# A minibinder for a Chloroflexota winged helix-turn-helix regulator

The chemical problem at this site was to cover hydrophobic helical surfaces while accommodating the arginines and glutamates scattered among them. The target was a winged helix-turn-helix transcriptional regulator from a Chloroflexota bacterium, and the binder was a 63-residue, two-helix protein.

Target sequence: MPRLSSSASGQMTQAELAELLPLLPALTKAMTRRSHEVPAGIKADWRGHGLAPRHMNLLVSLALAGPMSVSELSARLDVGLATASLIVGELGRVGLVVRTEDENDRRRTIVDLAPAHRQAITAFVSRRAGVLKSALEPLQPQERAGLVKGLRAIVAALETASPEDTLAGSPPPLRGKVGVGGPATRRRSSR

Starting binder: MSEELRQALKEGIKETGRLADRLAEMIEEAKQGAYTKEQTEQIKAMYDVAFELSWAFFILLNA

Structure prediction before any mutation:
């Protein structure tokens, strides 16, 4: 089916929009439900202390790749060495990781999952990785990149719109309030 | 994994991390009465989604 030249500019069709809109609430609900599957010890730690995604990502690194140095974690997390060291310290304080000095290089700190949590964290991370891999494996590499790009665009839109602006009871927006089942755009009265 | 996908995942991790940090600040403000109970629940739900996305992107990048 040929696309018209003007529509070939990348504008979203009505059919595409209708297909995407139900997926956003469904994805949100599925992700929220999945948060209840986190082991209680980990869940209590990261909700009770406000653990950020960077803390969980460090745990994921150790669960998937085993013990490693702070320098290796810095590279894997794509953060500076000082930041990686801070995250390790915070996780050590709550008992989720342990640190040891490398016997062959005392300036090199090796980080590992705390033994008391290793099995639970590793099992949880491996299960989540398996689910994601299974779901996305049928996609072509370009399709996976497109999915990630689309999700990033949605996140960026949410960040730009300011969470405060989307909350009920916020100060009146510059545009009309969105209060009924669909977007309430400022409508011309010429109808 | 293509280099295009790898870079997209790296950026997504940063973007969702920033959003989660901002929402965590709003949760702290909620404890001080800055928001209604309904607004607070909305902020917490958005925080959970940002957290889960950042984590999913990271797993895909490193699995």
């Amino acid at each position: 089916m040929p696309r018209l030249s003007s529509s070939a500019s990348g504008q979203m069709t009505q059919a595409e929009l209708a297909e995407l809109l139900p997926l956003l609430p469904a994805l949100t609900k599925a992700m929220t439900r999945r948060s209840h599957e986190v082991p209680a010890g980990i869940k209590a730690d990261w909700r009770g202390h406000g653990l950020a995604p960077r803390h969980m990502n460090l745990l994921v690194s150790l669960a998937l790749a085993g013990p490693m140095s702070v320098s290796e974690l810095s590279a894997r997390l794509d953060v500076g060495l000082a930041t990686a060291s801070l995250i390790v310290g915070e996780l050590g304080r709550v008992g989720l990781v342990v640190r040891t000095e490398d016997e062959n290089d005392r300036r090199r700190t090796i980080v590992d999952l705390a033994p008391a949590h290793r099995q639970a964290i590793t099992a949880f991370v491996s299960r989540r990785a398996g689910v994601l891999k299974s779901a996305l494996e049928p996609l072509q590499p370009q399709e996976r990149a497109g999915l990630v790009k689309g999700l990033r665009a949605i996140v960026a839109a949410l960040e730009t719109a300011s969470p405060e602006d989307t909350l009920a009871g916020s100060p009146p927006p510059l545009r009309g309030k969105v209060g009924v089942g669909g977007p309430a755009t400022r409508r011309r009265s010429s109808r | 994994m293509s280099e295009e996908l790898r870079q997209a995942l790296k950026e997504g991790i940063k973007e969702t991390g920033r959003l989660a940090d901002r929402l965590a600040e709003m949760i702290e403000e909620a404890k001080q009465g800055a928001y209604t109970k309904e607004q607070t629940e909305q902020i917490k739900a958005m925080y959970d989604v940002a957290f889960e996305l950042s984590w999913a992107f990271f797993i895909l990048l490193n699995a």

All structures, and all judgments of whether an edit raised, lowered or preserved binding, came from computation rather than measurement. Each step edited the parent, meaning the best binder up to that point.

## Step 1: W55Y

W55, on the binder's second helix, lay against target M56, V60, F124 and R128. Placed in the parent, W55Y shifted predicted binding favorably and was carried forward. Tyrosine lost V60 but kept the other partners and hydrogen-bonded to R128. The smaller side chain may have fitted this partly polar pocket more comfortably.

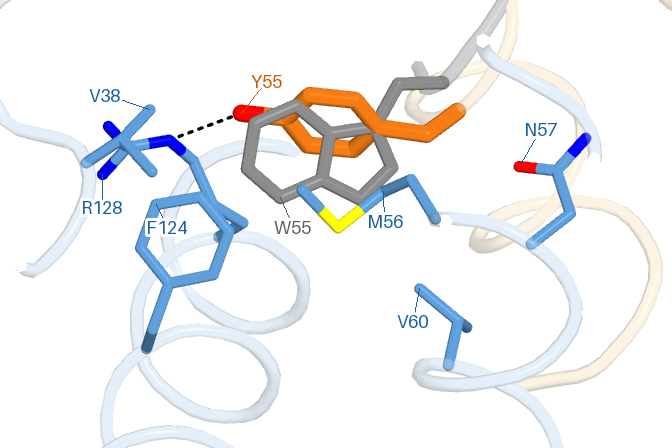
W55Y near target M56, V60, F124 and R128, with the old side chain gray, the new one orange and target residues blue. Here and below, any dashes link polar atoms that lie close in one sampled model; the text goes by what most predictions agree on, which may be fewer bonds.

## Step 2: L9K/I43L

Binder L9, on the first helix, touched target V148, and I43, on the second, touched target L167. L9K/I43L yielded a binder predicted to grip far less firmly than the parent, and was discarded. Both new residues kept those partners. A lysine charge on a hydrophobic patch was a plausible cost, though the two edits were not separated.

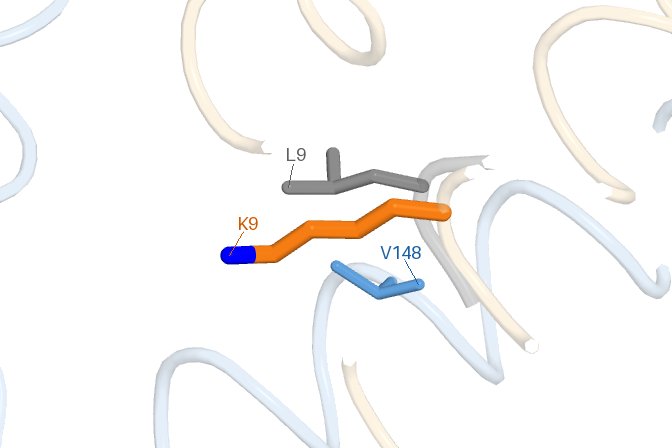
L9K beside target V148.

## Step 3: E52Q/S54N

On the second helix, binder E52 rested on target M31, and S54 on target P53. In silico, the E52Q/S54N variant's affinity improved over the parent's, and both edits were kept. The original contacts remained, while Q52 added hydrogen bonds to target R128 and the M31 backbone, and N54 added one to target N57. Amides can both donate and accept hydrogen bonds, which may have suited these partners, but neither edit was tested alone.

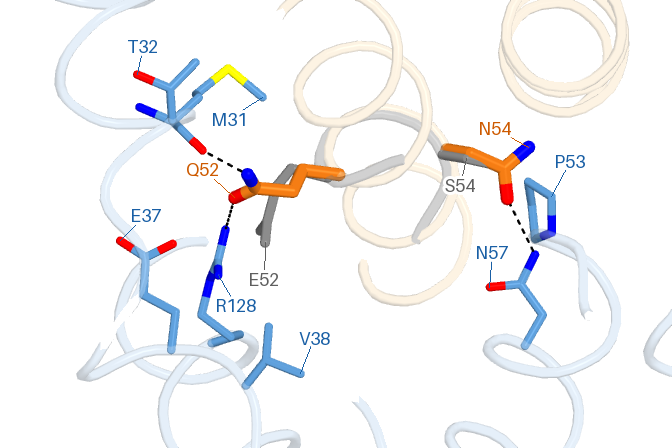
E52Q/S54N with target M31, P53, N57 and R128.

## Step 4: V49S/Q52E

Binder V49 contacted target T28 and M31, while Q52 bonded to the M31 backbone and to R128. This pair of second-helix edits left predicted binding about as it was, so the parent stayed. S49 only grazed target T28 and T32. E52 traded the backbone bond for a salt bridge with R128, which may have offset the lost contacts.

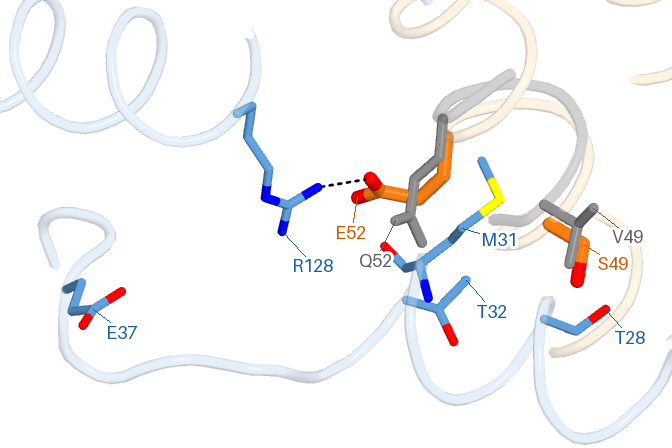
V49S/Q52E near target T28, M31, T32 and R128.

## Step 5: A20K

A20, on the binder's first helix, sat against target P53. In the parent, A20K shifted computed binding very unfavorably and was dropped. Lysine still touched P53, while binder Y55 lost its hydrogen bond to target R128. The contacts did not fully explain so large a fall, but a long, charged side chain probably fitted poorly where a methyl group had sufficed.

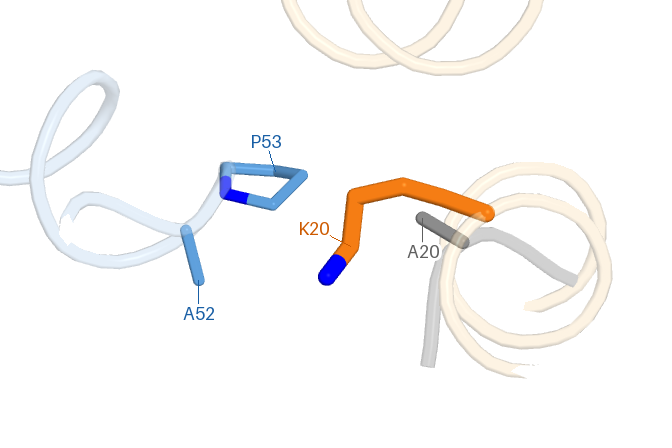
A20K beside target A52 and P53.

## Step 6: L5Y/A56D

Binder L5, early in the first helix, lay on target R144, A145 and V148, and A56, in the second, touched target L132. L5Y/A56D gave a binder predicted to grip more firmly, and it became the parent. Y5 covered the same residues as leucine. D56 kept L132 and formed a salt bridge with target R128, which binder Y55 released. Either the broader ring or the new charge pair could have supplied the gain.

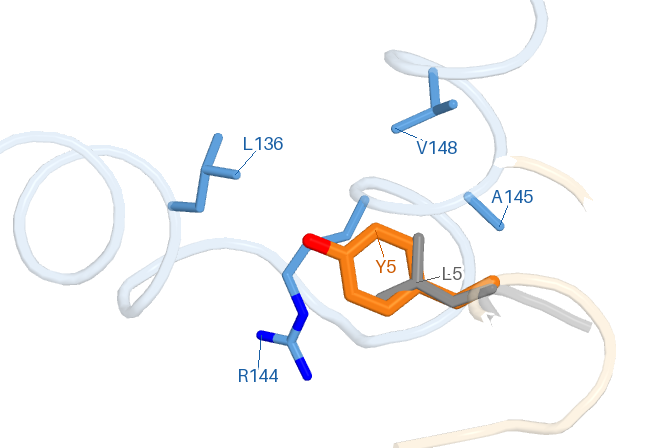
L5Y against target R144, A145 and V148.

## Step 7: D21G/V49I

Binder D21, on the first helix, only brushed target A52 and P53, and V49 touched target M31. The D21G/V49I variant's computed affinity was on par with the parent's, and it was not adopted. G21 made no lasting contact, while I49 reached target T28 as well as M31. Any benefit may have been small, or cancelled by glycine's tendency to destabilize helices.

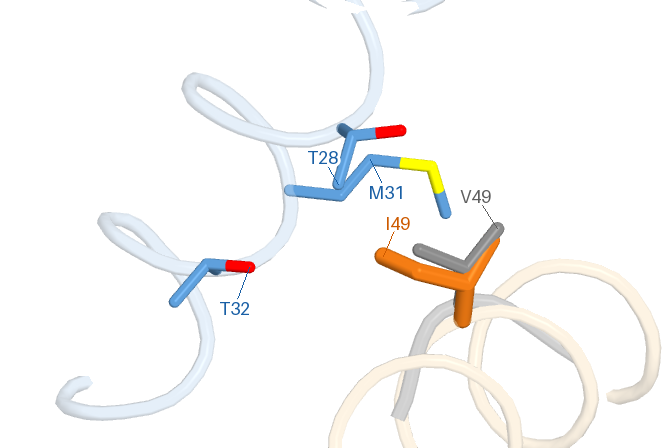
V49I near target T28, M31 and T32.

## Step 8: G12E

Binder G12 made only glancing contact with target R152. The first-helix edit G12E weakened predicted binding and was discarded. E12 reached target V148 and formed a salt bridge with R152, but binder E15 lost its own bridge to that arginine and binder E11 lost contact with it. The new glutamate seemed to compete for a partner that was already engaged.

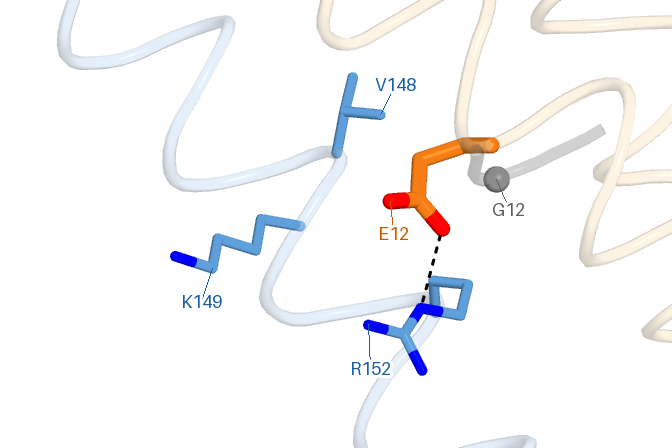
G12E with target V148, K149 and R152.

## Step 9: E25Y/Q52F

Binder E25, on the first helix, had no consistent partner, and Q52 touched target M31 and bonded to its backbone. Introducing E25Y/Q52F left modelled binding roughly where it was, and the parent was retained. Y25 hydrogen-bonded to the backbone of target S170. F52 gave up the backbone bond but spread across target M31, R34, S35 and V38, so wider packing may have replaced polar bonding.

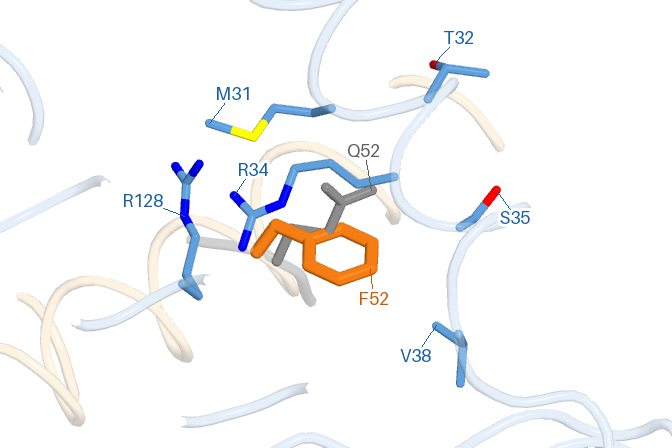
Q52F among target M31, R34, S35 and V38.

## Step 10: A24Y/N54S

Binder A24, on the first helix, stood clear of the target, while N54 touched target P53 and bonded to N57. A24Y/N54S produced a binder expected to grip about as firmly as the parent, and was set aside. Y24 reached target G50, and S54 kept only P53. Either the N57 hydrogen bond was worth little or the tyrosine compensated for it.

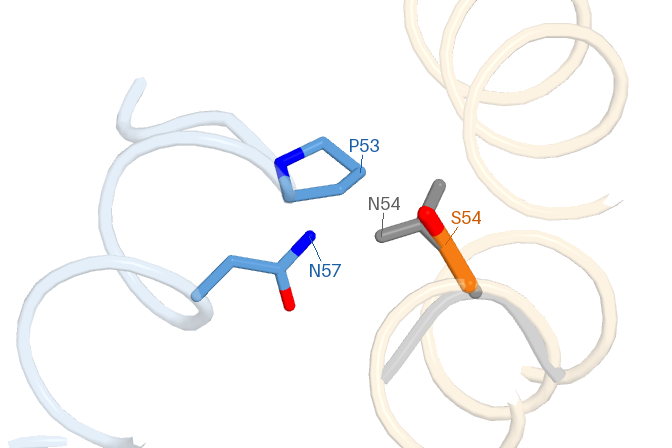
N54S beside target P53 and N57.

## Step 11: Q52E/Y55M

Binder Q52 bonded to the target's M31 backbone, and Y55 lay against target M56 and F124. In silico, the Q52E/Y55M variant's affinity was level with the parent's, so neither edit was kept. E52 contacted target M31, R34 and S35 and formed a salt bridge with R128. M55 retained tyrosine's partners and added target V60 and R128, suggesting that the pocket did not strictly need a ring or a hydroxyl.

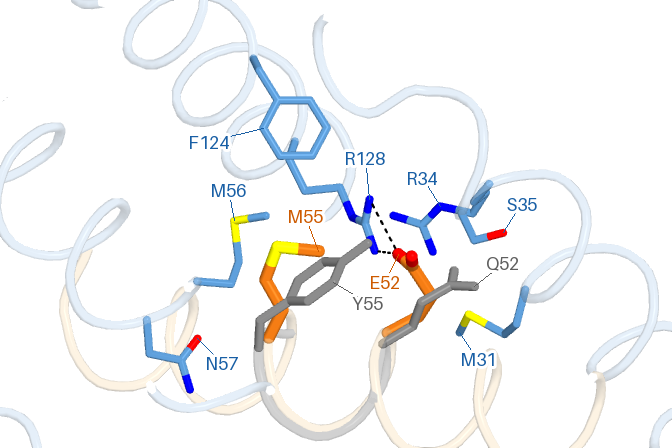
Q52E/Y55M with target M31, R34, M56, F124 and R128.

## Step 12: L9V/Q39V

Binder L9 rested on target V148, and Q39, on the second helix, on target L167. These two valine edits greatly weakened predicted binding and were dropped. V9 scarcely reached V148, and V39 lost its partner. The binder settled differently, and its first helix lost contacts with target V155, E159 and P163. Valine's short reach or low helix propensity may have been responsible at either position.

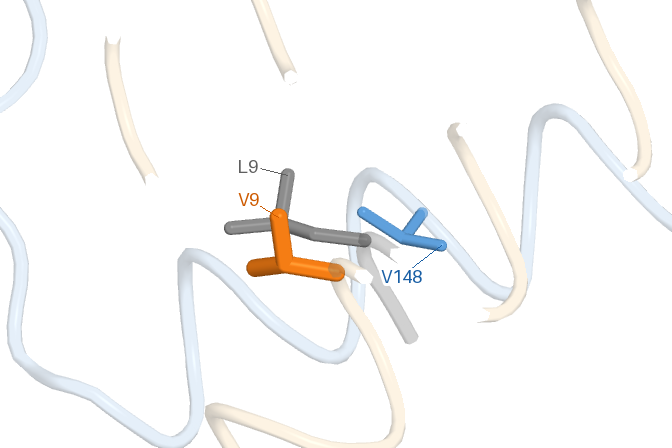
L9V beside target V148.

## Step 13: A8V/E28N

On the first helix, binder A8 touched target V148, while E28 had no regular contact. Added to the parent, A8V/E28N left computed binding essentially unchanged and was not carried forward. V8 reached target K149 as well as V148, and N28 remained unengaged. Position 8 apparently had room for a little more bulk without rewarding it.

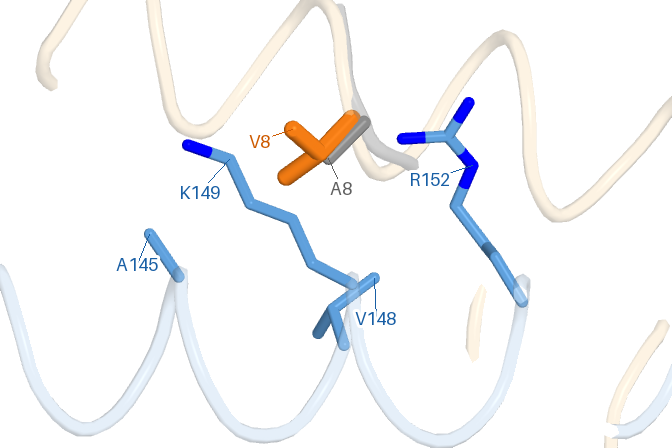
A8V near target V148 and K149.

## Step 14: A24F

Binder A24 again started without a partner. A24F yielded a binder predicted to grip about as firmly as the parent, which stayed in place. F24 touched target R47 and G50, but binder I27 lost R47. As with tyrosine here, the ring may simply have exchanged one peripheral contact for another.

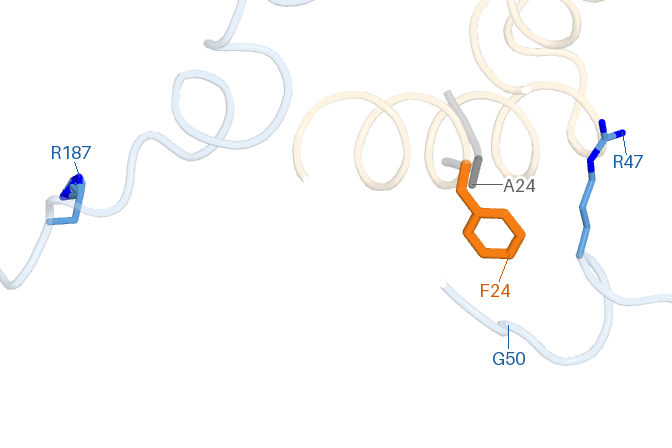
A24F near target R47 and G50.

## Step 15: E11D/Q42R

Binder E11, on the first helix, lay against target R152, and Q42, on the second, against target L167. The E11D/Q42R variant's computed affinity was comparable to the parent's, and it was not adopted. D11 formed a salt bridge with R152, while R42 made no lasting contact. The changes may have balanced, or both may have been minor.

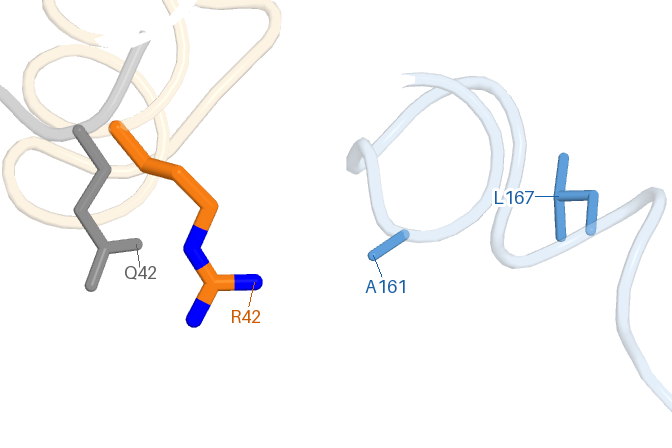
Q42R near target A161 and L167.

## The final design

The best binder came from step 6 and carried L5Y/E52Q/S54N/W55Y/A56D. It was predicted to bind far better than the starting design, with a confidently modelled interface.

Final binder: MSEEYRQALKEGIKETGRLADRLAEMIEEAKQGAYTKEQTEQIKAMYDVAFQLNYDFFILLNA

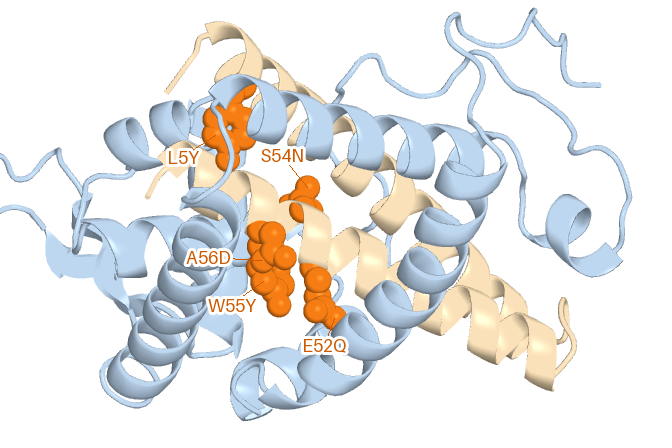
The final complex, with the target pale blue, the binder pale orange and the changed side chains as orange spheres.

## What the predictions favored

The binder's second helix supplied a hydrophobic core: F51 against target W46, P53 and M56, and F57, F58, I59 and L60 across target V148, L151, V60, L77, L132 and L136. These binder residues were never varied. At binder position 55, the predictions favored tyrosine over tryptophan, and methionine was tolerated alongside Q52E.

Polar partners bordered this core. The favored design offered D56 to target R128, Q52 to the M31 backbone and N54 to target N57. None was shown to be essential, and alternatives at 52 and 54 were tolerated in paired edits.

On the first helix, the predictions favored Y5 (introduced with D56) and L9 over target V148, with E15 paired to target R152 and R18 and R22 to target E159. They argued against lysine at binder position 20 and glutamate at 12, where the original small residues did better. Replacing L9 with lysine or valine was also best avoided, though each was tested only with a second edit facing target L167. Aromatic rings at binder position 24 brought no predicted gain.